# Mutating a nanobody against an anti-sigma factor antagonist

Target, an anti-sigma factor antagonist from Muribaculaceae (possibly one domain of it): MNVYLTQTGNHFDVAVSGNVDTQTAPEFINAVEPLRVLKNGSICIDCQRMEYISSTGLRAFVILLKTAKANNTTLIIKNLVPTVKELFDITGFSHIFSIE

Starting nanobody: DVQLVESGGGLVQPGGSLRLSCAASGRPLSTYVTGWFRQAPGKAREFVVAIETGGDTYDAVSLEGRFTISRDNAKNTVYLQINSLRPEDTAVYYCASKRPGPVVLVNSPGEYDYWGQGTLVTVSS

Here is the predicted structure of the unmutated complex.
Amino acid sequence: MNVYLTQTGNHFDVAVSGNVDTQTAPEFINAVEPLRVLKNGSICIDCQRMEYISSTGLRAFVILLKTAKANNTTLIIKNLVPTVKELFDITGFSHIFSIE
Amino acid sequence: DVQLVESGGGLVQPGGSLRLSCAASGRPLSTYVTGWFRQAPGKAREFVVAIETGGDTYDAVSLEGRFTISRDNAKNTVYLQINSLRPEDTAVYYCASKRPGPVVLVNSPGEYDYWGQGTLVTVSS
């Protein structure tokens, strides 16, 4: 699992590759620490290369959303692959996240 | 360790094109994040473009897609193609590489471990 960040002012573009599962979710949480403290900013997470996400990984995304809302920071998720998009749809998270 | 040597700089006319090379020795660049940065006289070093280990690229939005990075693993060389050259592109261009890791802030010069000596590109009127 890899996380590539590009920062432009108070905006982060994030690319996630590989699997966000029970073994890698702690690495993901650490990788997005700068985003969790970002105030009055914006975050766009490109999931085109994210092949799999577990329930632990979904929880990490929910934590990020909650902290972003608390910090007046917008969060957009884009390019979910079909199998991951279906998981978001089935769990109801498609109604919580801004997905493109 | 990786050692990086840039080449291909020179004097070019506005609207022209130039290809810079970054030849690496020591370790395969295919396992590193490799980026191009530039520094104009009197200015801070600025991010141009990078290529990650899987081949995806990240470019500075302000440069409007005029800068393209590619990697030739057989030659252990990364290239920077510069199109539609403008006088403001005049700078010393640096190749840099970042050791593998789970997280990379791609457009920050402080993230990169190894740097070349730079190659000068001058765009005249």
């Amino acid at each position: 699992m890899n996380v590539y960040l590009t920062q432009t002012g108070n905006h982060f573009d994030v690319a996630v590759s590989g699997n966000v599962d029970t073994q890698t979710a702690p690495e993901f949480i650490n990788a997005v620490e700068p985003l969790r403290v970002l105030k009055n900013g914006s975050i766009c997470i490109d999931c085109q290369r994210m092949e799999y996400i577990s329930s632990t990984g979904l929880r990490a995304f929910v934590i990020l959303l909650k902290t972003a809302k608390a910090n007046n920071t917008t969060l957009i998720i884009k390019n979910l692959v079909p199998t991951v998009k279906e998981l978001f749809d089935i769990t109801g998270f498609s109604h919580i996240f801004s997905i493109e | 360790d990786v050692q990086l040597v840039e080449s291909g700089g020179g004097l070019v006319q506005p609207g022209g094109s130039l290809r810079l090379s970054c030849a690496a020795s020591g370790r395969p660049l295919s396992t590193y994040v490799t980026g191009w940065f530039r520094q104009a006289p009197g200015k801070a070093r600025e991010f141009v473009v990078a290529i990650e280990t899987g081949g995806d690229t990240y470019d500075a939005v302000s440069l409007e897609g005029r800068f393209t990075i590619s990697r030739d693993n057989a030659k252990n060389t990364v290239y920077l193609q510069i199109n539609s050259l403008r006088p403001e592109d005049t700078a010393v261009y640096y190749c840099a590489s970042k050791r593998p890791g789970p997280v990379v802030l791609v457009n920050s010069p402080g993230e990169y471990d190894y740097w070349g000596q730079g190659t000068l590109v001058t765009v005249s009127s």

The site centers on the target's first strand, Asn2 to Gln7, flanked by a helix bearing Glu27 and Ala31 and a loop bearing Arg49. The nanobody's CDR3, at positions 101 to 107, pairs with that strand through backbone hydrogen bonds, while CDR2 reaches target Tyr4 and Arg49. Numbering is sequential along each chain, not by an antibody scheme.

All structures and binding outcomes here are computed, and none is an experimental measurement. Each round mutates the incumbent, the best nanobody so far.

## Round 1

Problem: What does Asp56→Tyr do in CDR2?

Solution: Computed binding goes up, and Tyr56 joins the incumbent. Asp56 forms a salt bridge with target Arg49, whereas tyrosine rests against that arginine and binder Glu52 takes over the bridge. The gain plausibly comes from adding packing while keeping a charge pair.

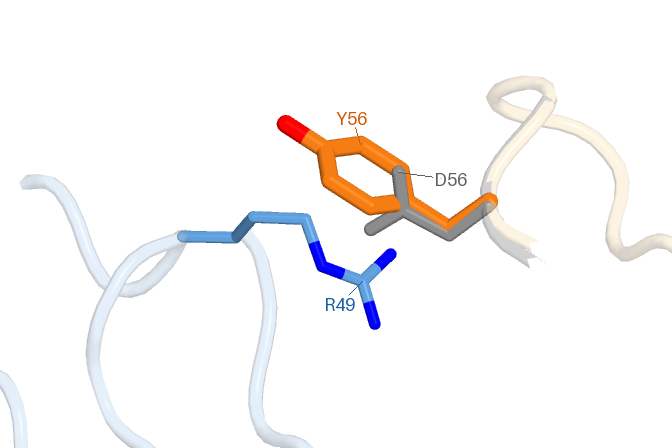
Asp56→Tyr beside target Arg49, with the old side chain gray, the new one orange and the target blue. These views use one predicted model apiece and draw its polar contacts as dashes; the description keeps to bonds found in a majority of the models.

## Round 2

Problem: How does Val33→Phe fare in CDR1?

Solution: It is computed to be strongly unfavorable and is discarded. Valine only grazes target Tyr4, and phenylalanine packs against it. However, binder Gly101 loses its hydrogen bond to target Asn2, and binder Val103 leaves target Val3 and Leu5, suggesting that the ring displaces CDR3 in this sequence context.

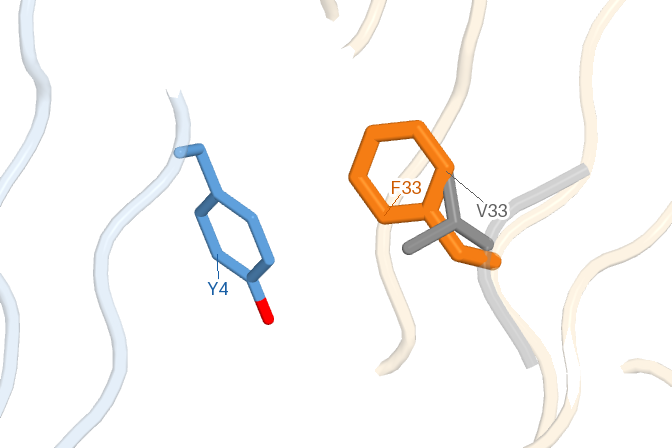
Val33→Phe beside target Tyr4.

## Round 3

Problem: What follows from Tyr58→Trp in CDR2?

Solution: Computed binding goes down, so Tyr58 stays. Both rings lie against target Tyr4. Tryptophan also reaches target Thr6 but gives up tyrosine's hydrogen bond to target Arg49, apparently a poor trade in this incumbent.

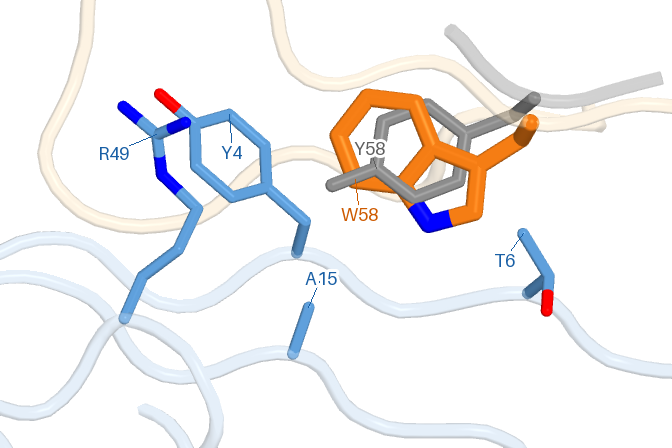
Tyr58→Trp with target Tyr4, Thr6, Ala15 and Arg49.

## Round 4

Problem: What happens with Val104→Tyr in CDR3?

Solution: Computed binding drops steeply, and Val104 is retained. Its backbone bonds to target Val3 and Leu5, and its side chain meets target Tyr4. The variant has no reliable placement, perhaps because the large ring cannot fit mid-strand without breaking the pairing.

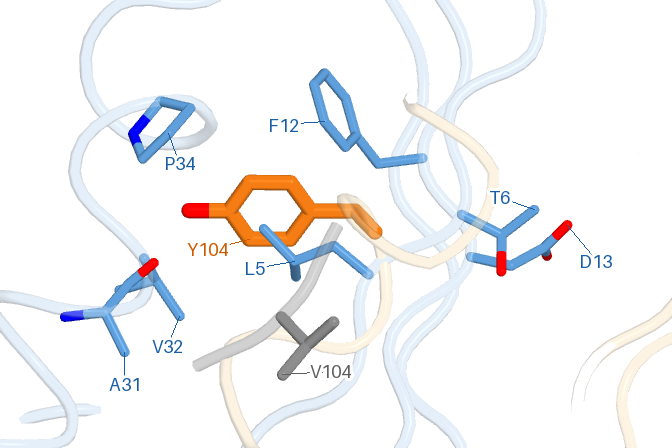
Val104→Tyr laid onto the earlier pose, near target Leu5, Thr6, Phe12 and Ala31.

## Round 5

Problem: What does Val33→Phe/Gly101→Ser/Pro102→Tyr do across CDR1 and CDR3?

Solution: The combination is computed to be favorable, and all three mutations carry forward. Tyr102 keeps proline's backbone bond to target Val3 and adds packing against target Glu27 and Ala31. Phe33 meets target Tyr4, while Ser101 only brushes target Asn2 in this model, where glycine makes a hydrogen bond. Reaching the helix may drive the gain, but no mutation is isolated here. Since Phe33 is unfavorable alone, its partners seem to accommodate or outweigh it.

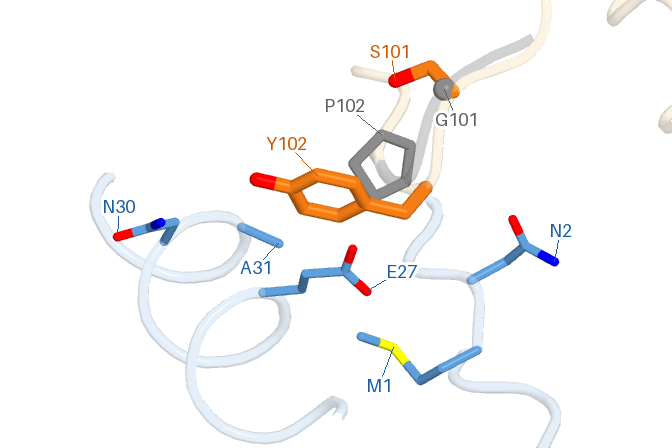
Pro102→Tyr and Gly101→Ser with target Asn2, Glu27, Asn30 and Ala31.

## Round 6

Problem: How does the interface respond to Tyr102→Asp?

Solution: Computed binding falls sharply, so Tyr102 remains. The backbone bond to target Val3 survives, but the ring's contacts with the helix vanish, and a negative charge now sits near target Glu27. Lost packing and repulsion probably both contribute.

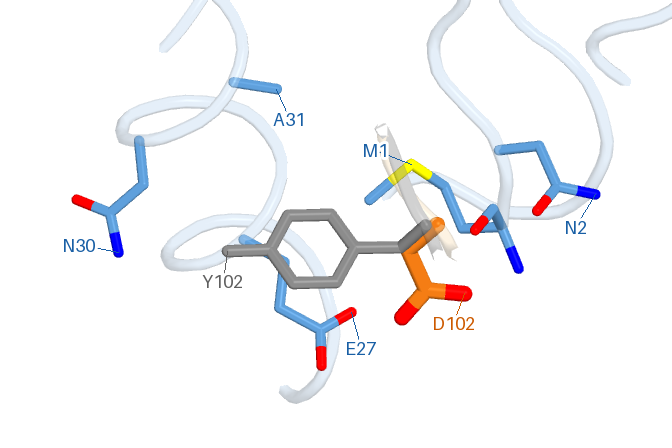
Tyr102→Asp near target Glu27, Asn30 and Ala31.

## Round 7

Problem: What comes of Tyr102→Pro/Leu105→Ile/Asn107→Asp in CDR3?

Solution: The set is computed to be highly unfavorable and is dropped. In the incumbent, Tyr102 touches the target helix, Leu105 meets target Leu5, and Asn107 lies against target Thr6 while bonding to the target Gln7 backbone. No dependable complex emerges for the variant, so the loss cannot be assigned to one mutation.

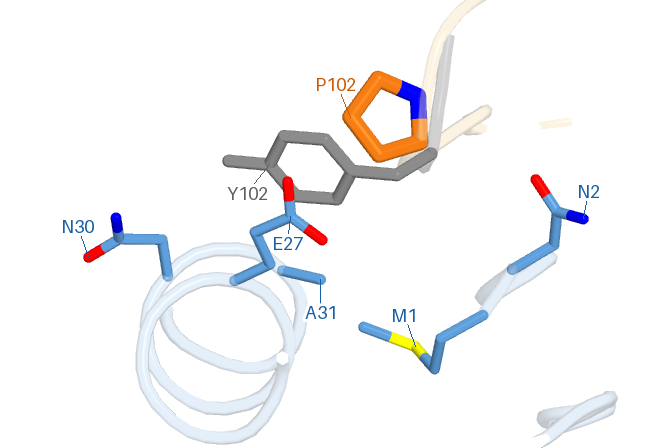
Tyr102→Pro laid onto the earlier pose, near target Asn2, Glu27 and Ala31.

## Round 8

Problem: What does Tyr58→Trp do in the present incumbent?

Solution: Computed binding goes up, and Trp58 is adopted. As in round 3, tryptophan keeps contact with target Tyr4 and loses the hydrogen bond to target Arg49. The contacts do not explain the reversal, but the background now includes Phe33, Ser101 and Tyr102. Possibly Phe33, which also touches target Tyr4, changes how the larger ring fits.

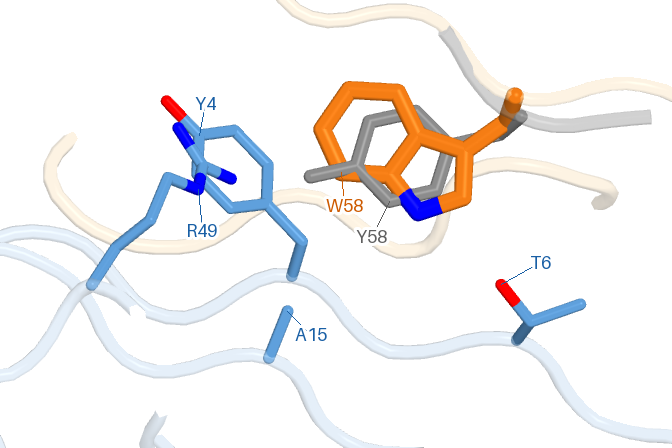
Tyr58→Trp among target Tyr4, Thr6, Ala15 and Arg49.

## Round 9

Problem: How does Leu105→Thr fare in CDR3?

Solution: Computed binding is essentially unchanged, and Leu105 stays. The smaller, more polar threonine still touches target Leu5, although binder Val106 loses its packing there. Leucine's full bulk appears dispensable.

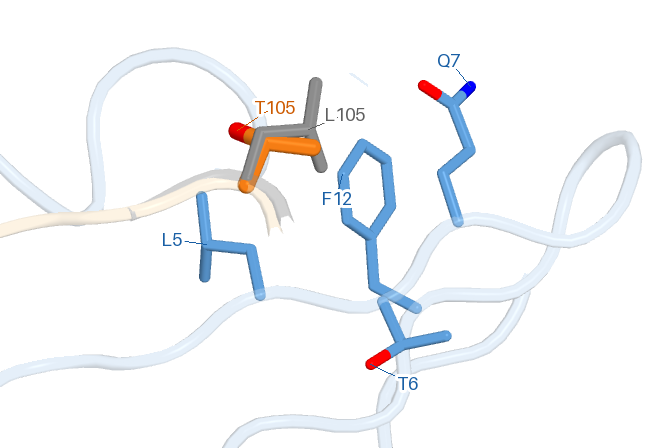
Leu105→Thr with target Leu5, Thr6, Gln7 and Phe12.

## Round 10

Problem: What is the effect of Tyr102→Gln/Val104→Ile/Asn107→Thr?

Solution: It is computed to be very unfavorable, and the incumbent stands. Ile104 and Thr107 reproduce their predecessors' contacts. Gln102 keeps the backbone bond but loses the packing against target Glu27 and Ala31, and binder Glu52 slips off target Tyr4. The missing ring is a likely cause, echoing round 6, though it is not isolated here.

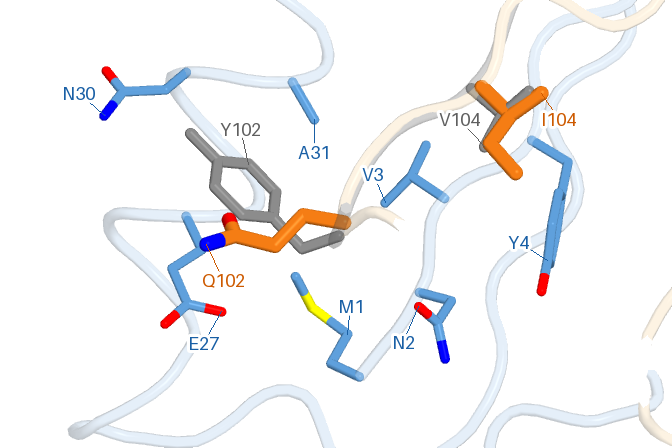
Tyr102→Gln and Val104→Ile with target Val3, Tyr4, Glu27 and Ala31.

## Round 11

Problem: What happens with Tyr56→Leu in CDR2?

Solution: Computed binding holds about level, so Tyr56 is kept. Leucine also leans on target Arg49, although binder Glu52 loses its salt bridge. Neither that bridge nor an aromatic ring at 56 seems essential in this background.

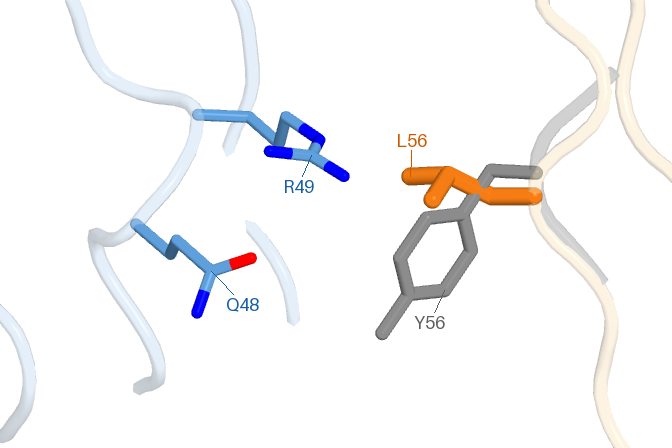
Tyr56→Leu beside target Gln48 and Arg49.

## Round 12

Problem: What does Val103→Ser do in CDR3?

Solution: The mutation is computed to be roughly neutral and is not adopted. Serine touches target Ala31 as valine does, suggesting that this contact needs little hydrophobic bulk.

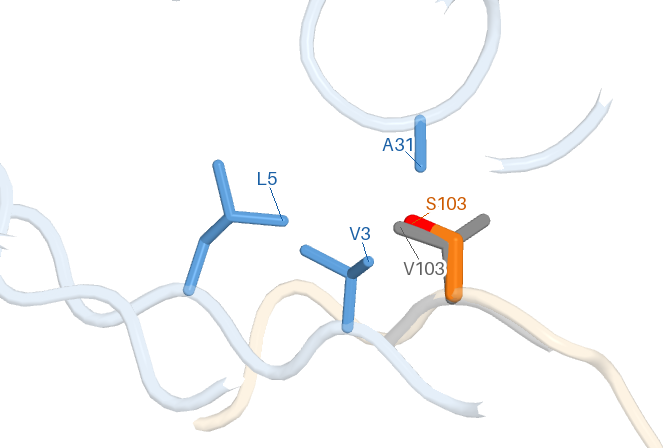
Val103→Ser with target Val3, Leu5 and Ala31.

## Round 13

Problem: What follows from Leu105→Met?

Solution: Computed binding hardly moves, and Leu105 remains. The longer, flexible methionine keeps contact with target Leu5 and extends to target Phe12. Touching more surface evidently does not guarantee a predicted gain.

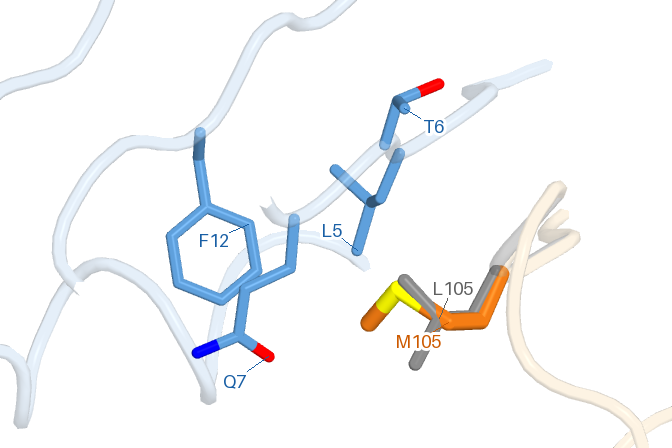
Leu105→Met near target Leu5 and Phe12.

## Round 14

Problem: How does Tyr56→Phe/Ser101→Asp/Asn107→Leu fare?

Solution: Computed binding goes far down, and the set is rejected. The nanobody is modelled in a different pose. Position 56 leaves target Arg49 for target Lys66 and Lys69. Asp101 has no stable partner, whereas the incumbent's Ser101 is here modelled with a backbone bond to target Asn2. Position 107 leaves the strand for target Gly92, Phe93 and Ile96. Losing polar anchors at both ends of the paired segment may encourage the move.

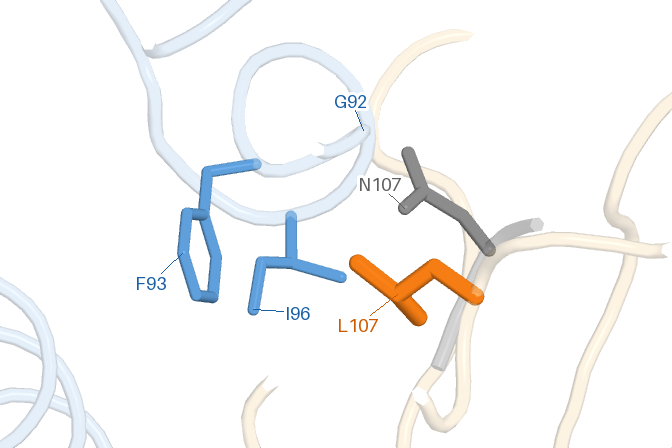
Asn107→Leu near target Gly92, Phe93 and Ile96, with the old binder laid onto the new pose.

## Round 15

Problem: What comes of Tyr56→Asn?

Solution: Computed binding stays about the same, leaving Tyr56 in place. Asparagine retains packing with target Arg49 and adds a hydrogen bond to it, while binder Glu52 loses its salt bridge. The arginine, with its aliphatic stem and charged tip, seems to accept varied neutral partners.

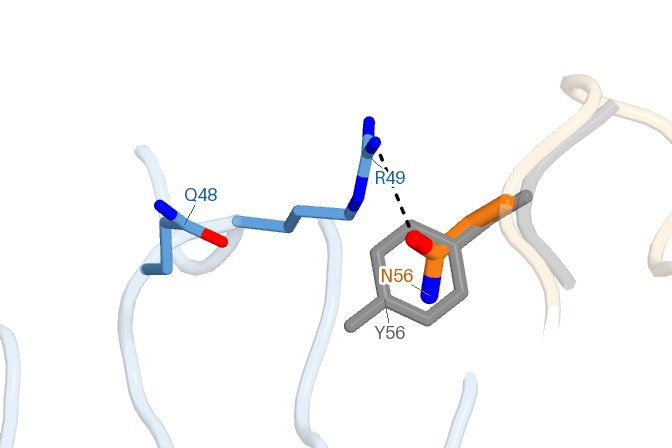
Tyr56→Asn beside target Gln48 and Arg49.

## Round 16

Problem: What does Val104→Ile do alone?

Solution: It is computed to be about neutral, and Val104 stays. Isoleucine, also β-branched and suited to strands, preserves the backbone bonds and the contact with target Tyr4, while binder Leu105 picks up target Thr6. This suggests that the loss in round 10 involves the other mutations.

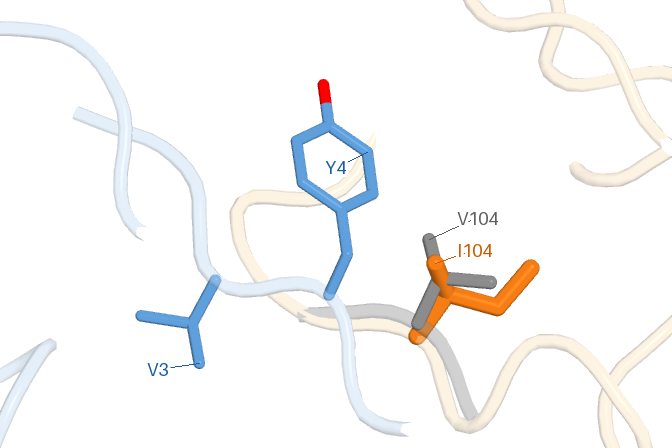
Val104→Ile with target Val3 and Tyr4.

## Round 17

Problem: What is the effect of Phe33→Leu/Ser101→Gly/Asn107→Val?

Solution: Computed binding declines severely, and the incumbent holds. The mutations remove a ring from beside target Tyr4, add flexibility by target Asn2, and delete the amide that bonds to target Gln7. The variant cannot be placed with confidence, so which change matters most is unknown.

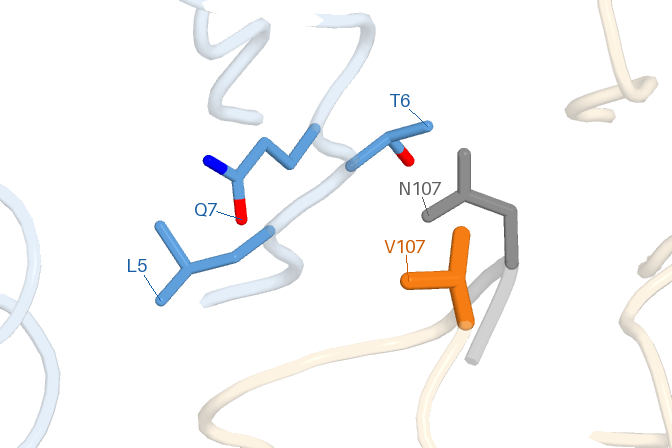
Asn107→Val with target Leu5, Thr6 and Gln7.

## Round 18

Problem: What happens with Glu52→Thr/Val106→Pro/Asn107→Ser?

Solution: The trio is computed to be strongly unfavorable and is discarded, with no trustworthy pose. In the incumbent, Glu52 contacts target Tyr4 and Arg49, Val106 pairs with the target Leu5 backbone, and Asn107 bonds to target Gln7. Proline lacks a backbone NH and could interrupt the pairing, though the two shortened side chains may also contribute.

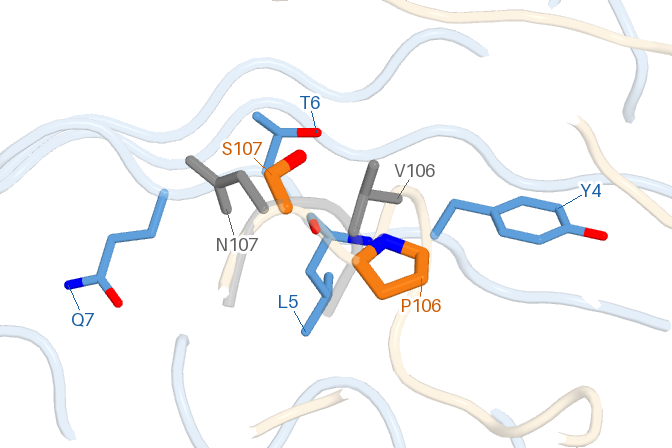
Val106→Pro and Asn107→Ser laid onto the earlier pose, along target Tyr4 to Gln7.

## Round 19

Problem: How does Glu52→Phe/Tyr102→Phe/Asn107→Gln fare?

Solution: Computed binding goes down by a wide margin, and the incumbent remains. Phe52 cannot form the salt bridge to target Arg49, Phe102 lacks the hydroxyl of the ring that meets the target helix, and Gln107 lengthens the amide that reaches target Gln7. Without a credible pose, these effects cannot be separated.

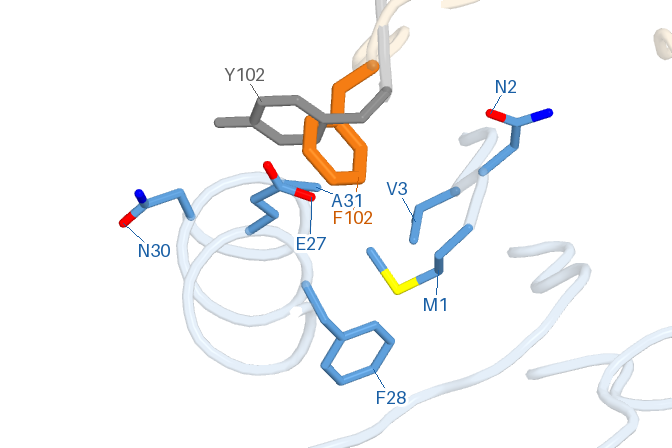
Tyr102→Phe with target Val3, Glu27, Phe28 and Ala31.

## The resulting design

The best design is the round 8 incumbent, Val33→Phe/Asp56→Tyr/Tyr58→Trp/Gly101→Ser/Pro102→Tyr. Its computed binding is far above that of the start, and its interface is confidently predicted.

Final nanobody: DVQLVESGGGLVQPGGSLRLSCAASGRPLSTYFTGWFRQAPGKAREFVVAIETGGYTWDAVSLEGRFTISRDNAKNTVYLQINSLRPEDTAVYYCASKRPSYVVLVNSPGEYDYWGQGTLVTVSS

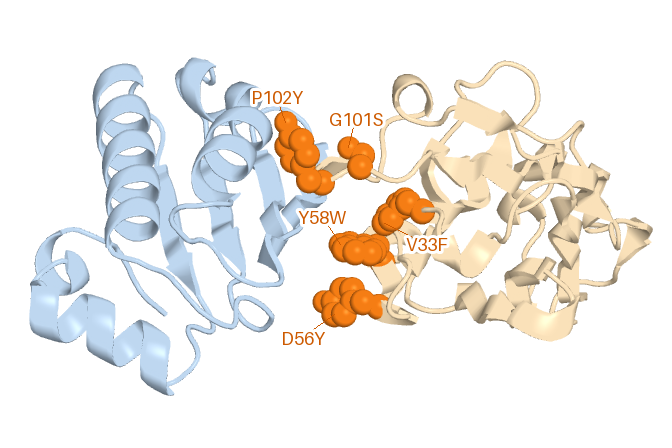
The final complex, with the target pale blue, the binder pale orange and side chains that differ from the start as orange spheres.

## What this target wants from a binder

The predictions favor a CDR3 that extends the target's sheet, with the backbone at binder positions 102, 104 and 106 bonding to target Val3 and Leu5. Valine or isoleucine suits 104, and tyrosine at 102 adds packing against the target helix. Binder Asn107 bonds to the far end of the strand. Every variant replacing it is strongly unfavorable, although each carries other mutations too.

Around target Tyr4, the favored arrangement uses binder Phe33, Glu52 and Trp58. Both rings depend on context, as each is unfavorable when added alone to an earlier incumbent. There is more latitude elsewhere in the binder: tyrosine, leucine or asparagine at 56 against target Arg49, valine or serine at 103, and leucine, threonine or methionine at 105.

The predictions argue against a negative charge at 102 beside target Glu27 and a bulky ring at 104. More tentatively, they disfavor proline at 106 and replacing Glu52, changes seen only in combinations.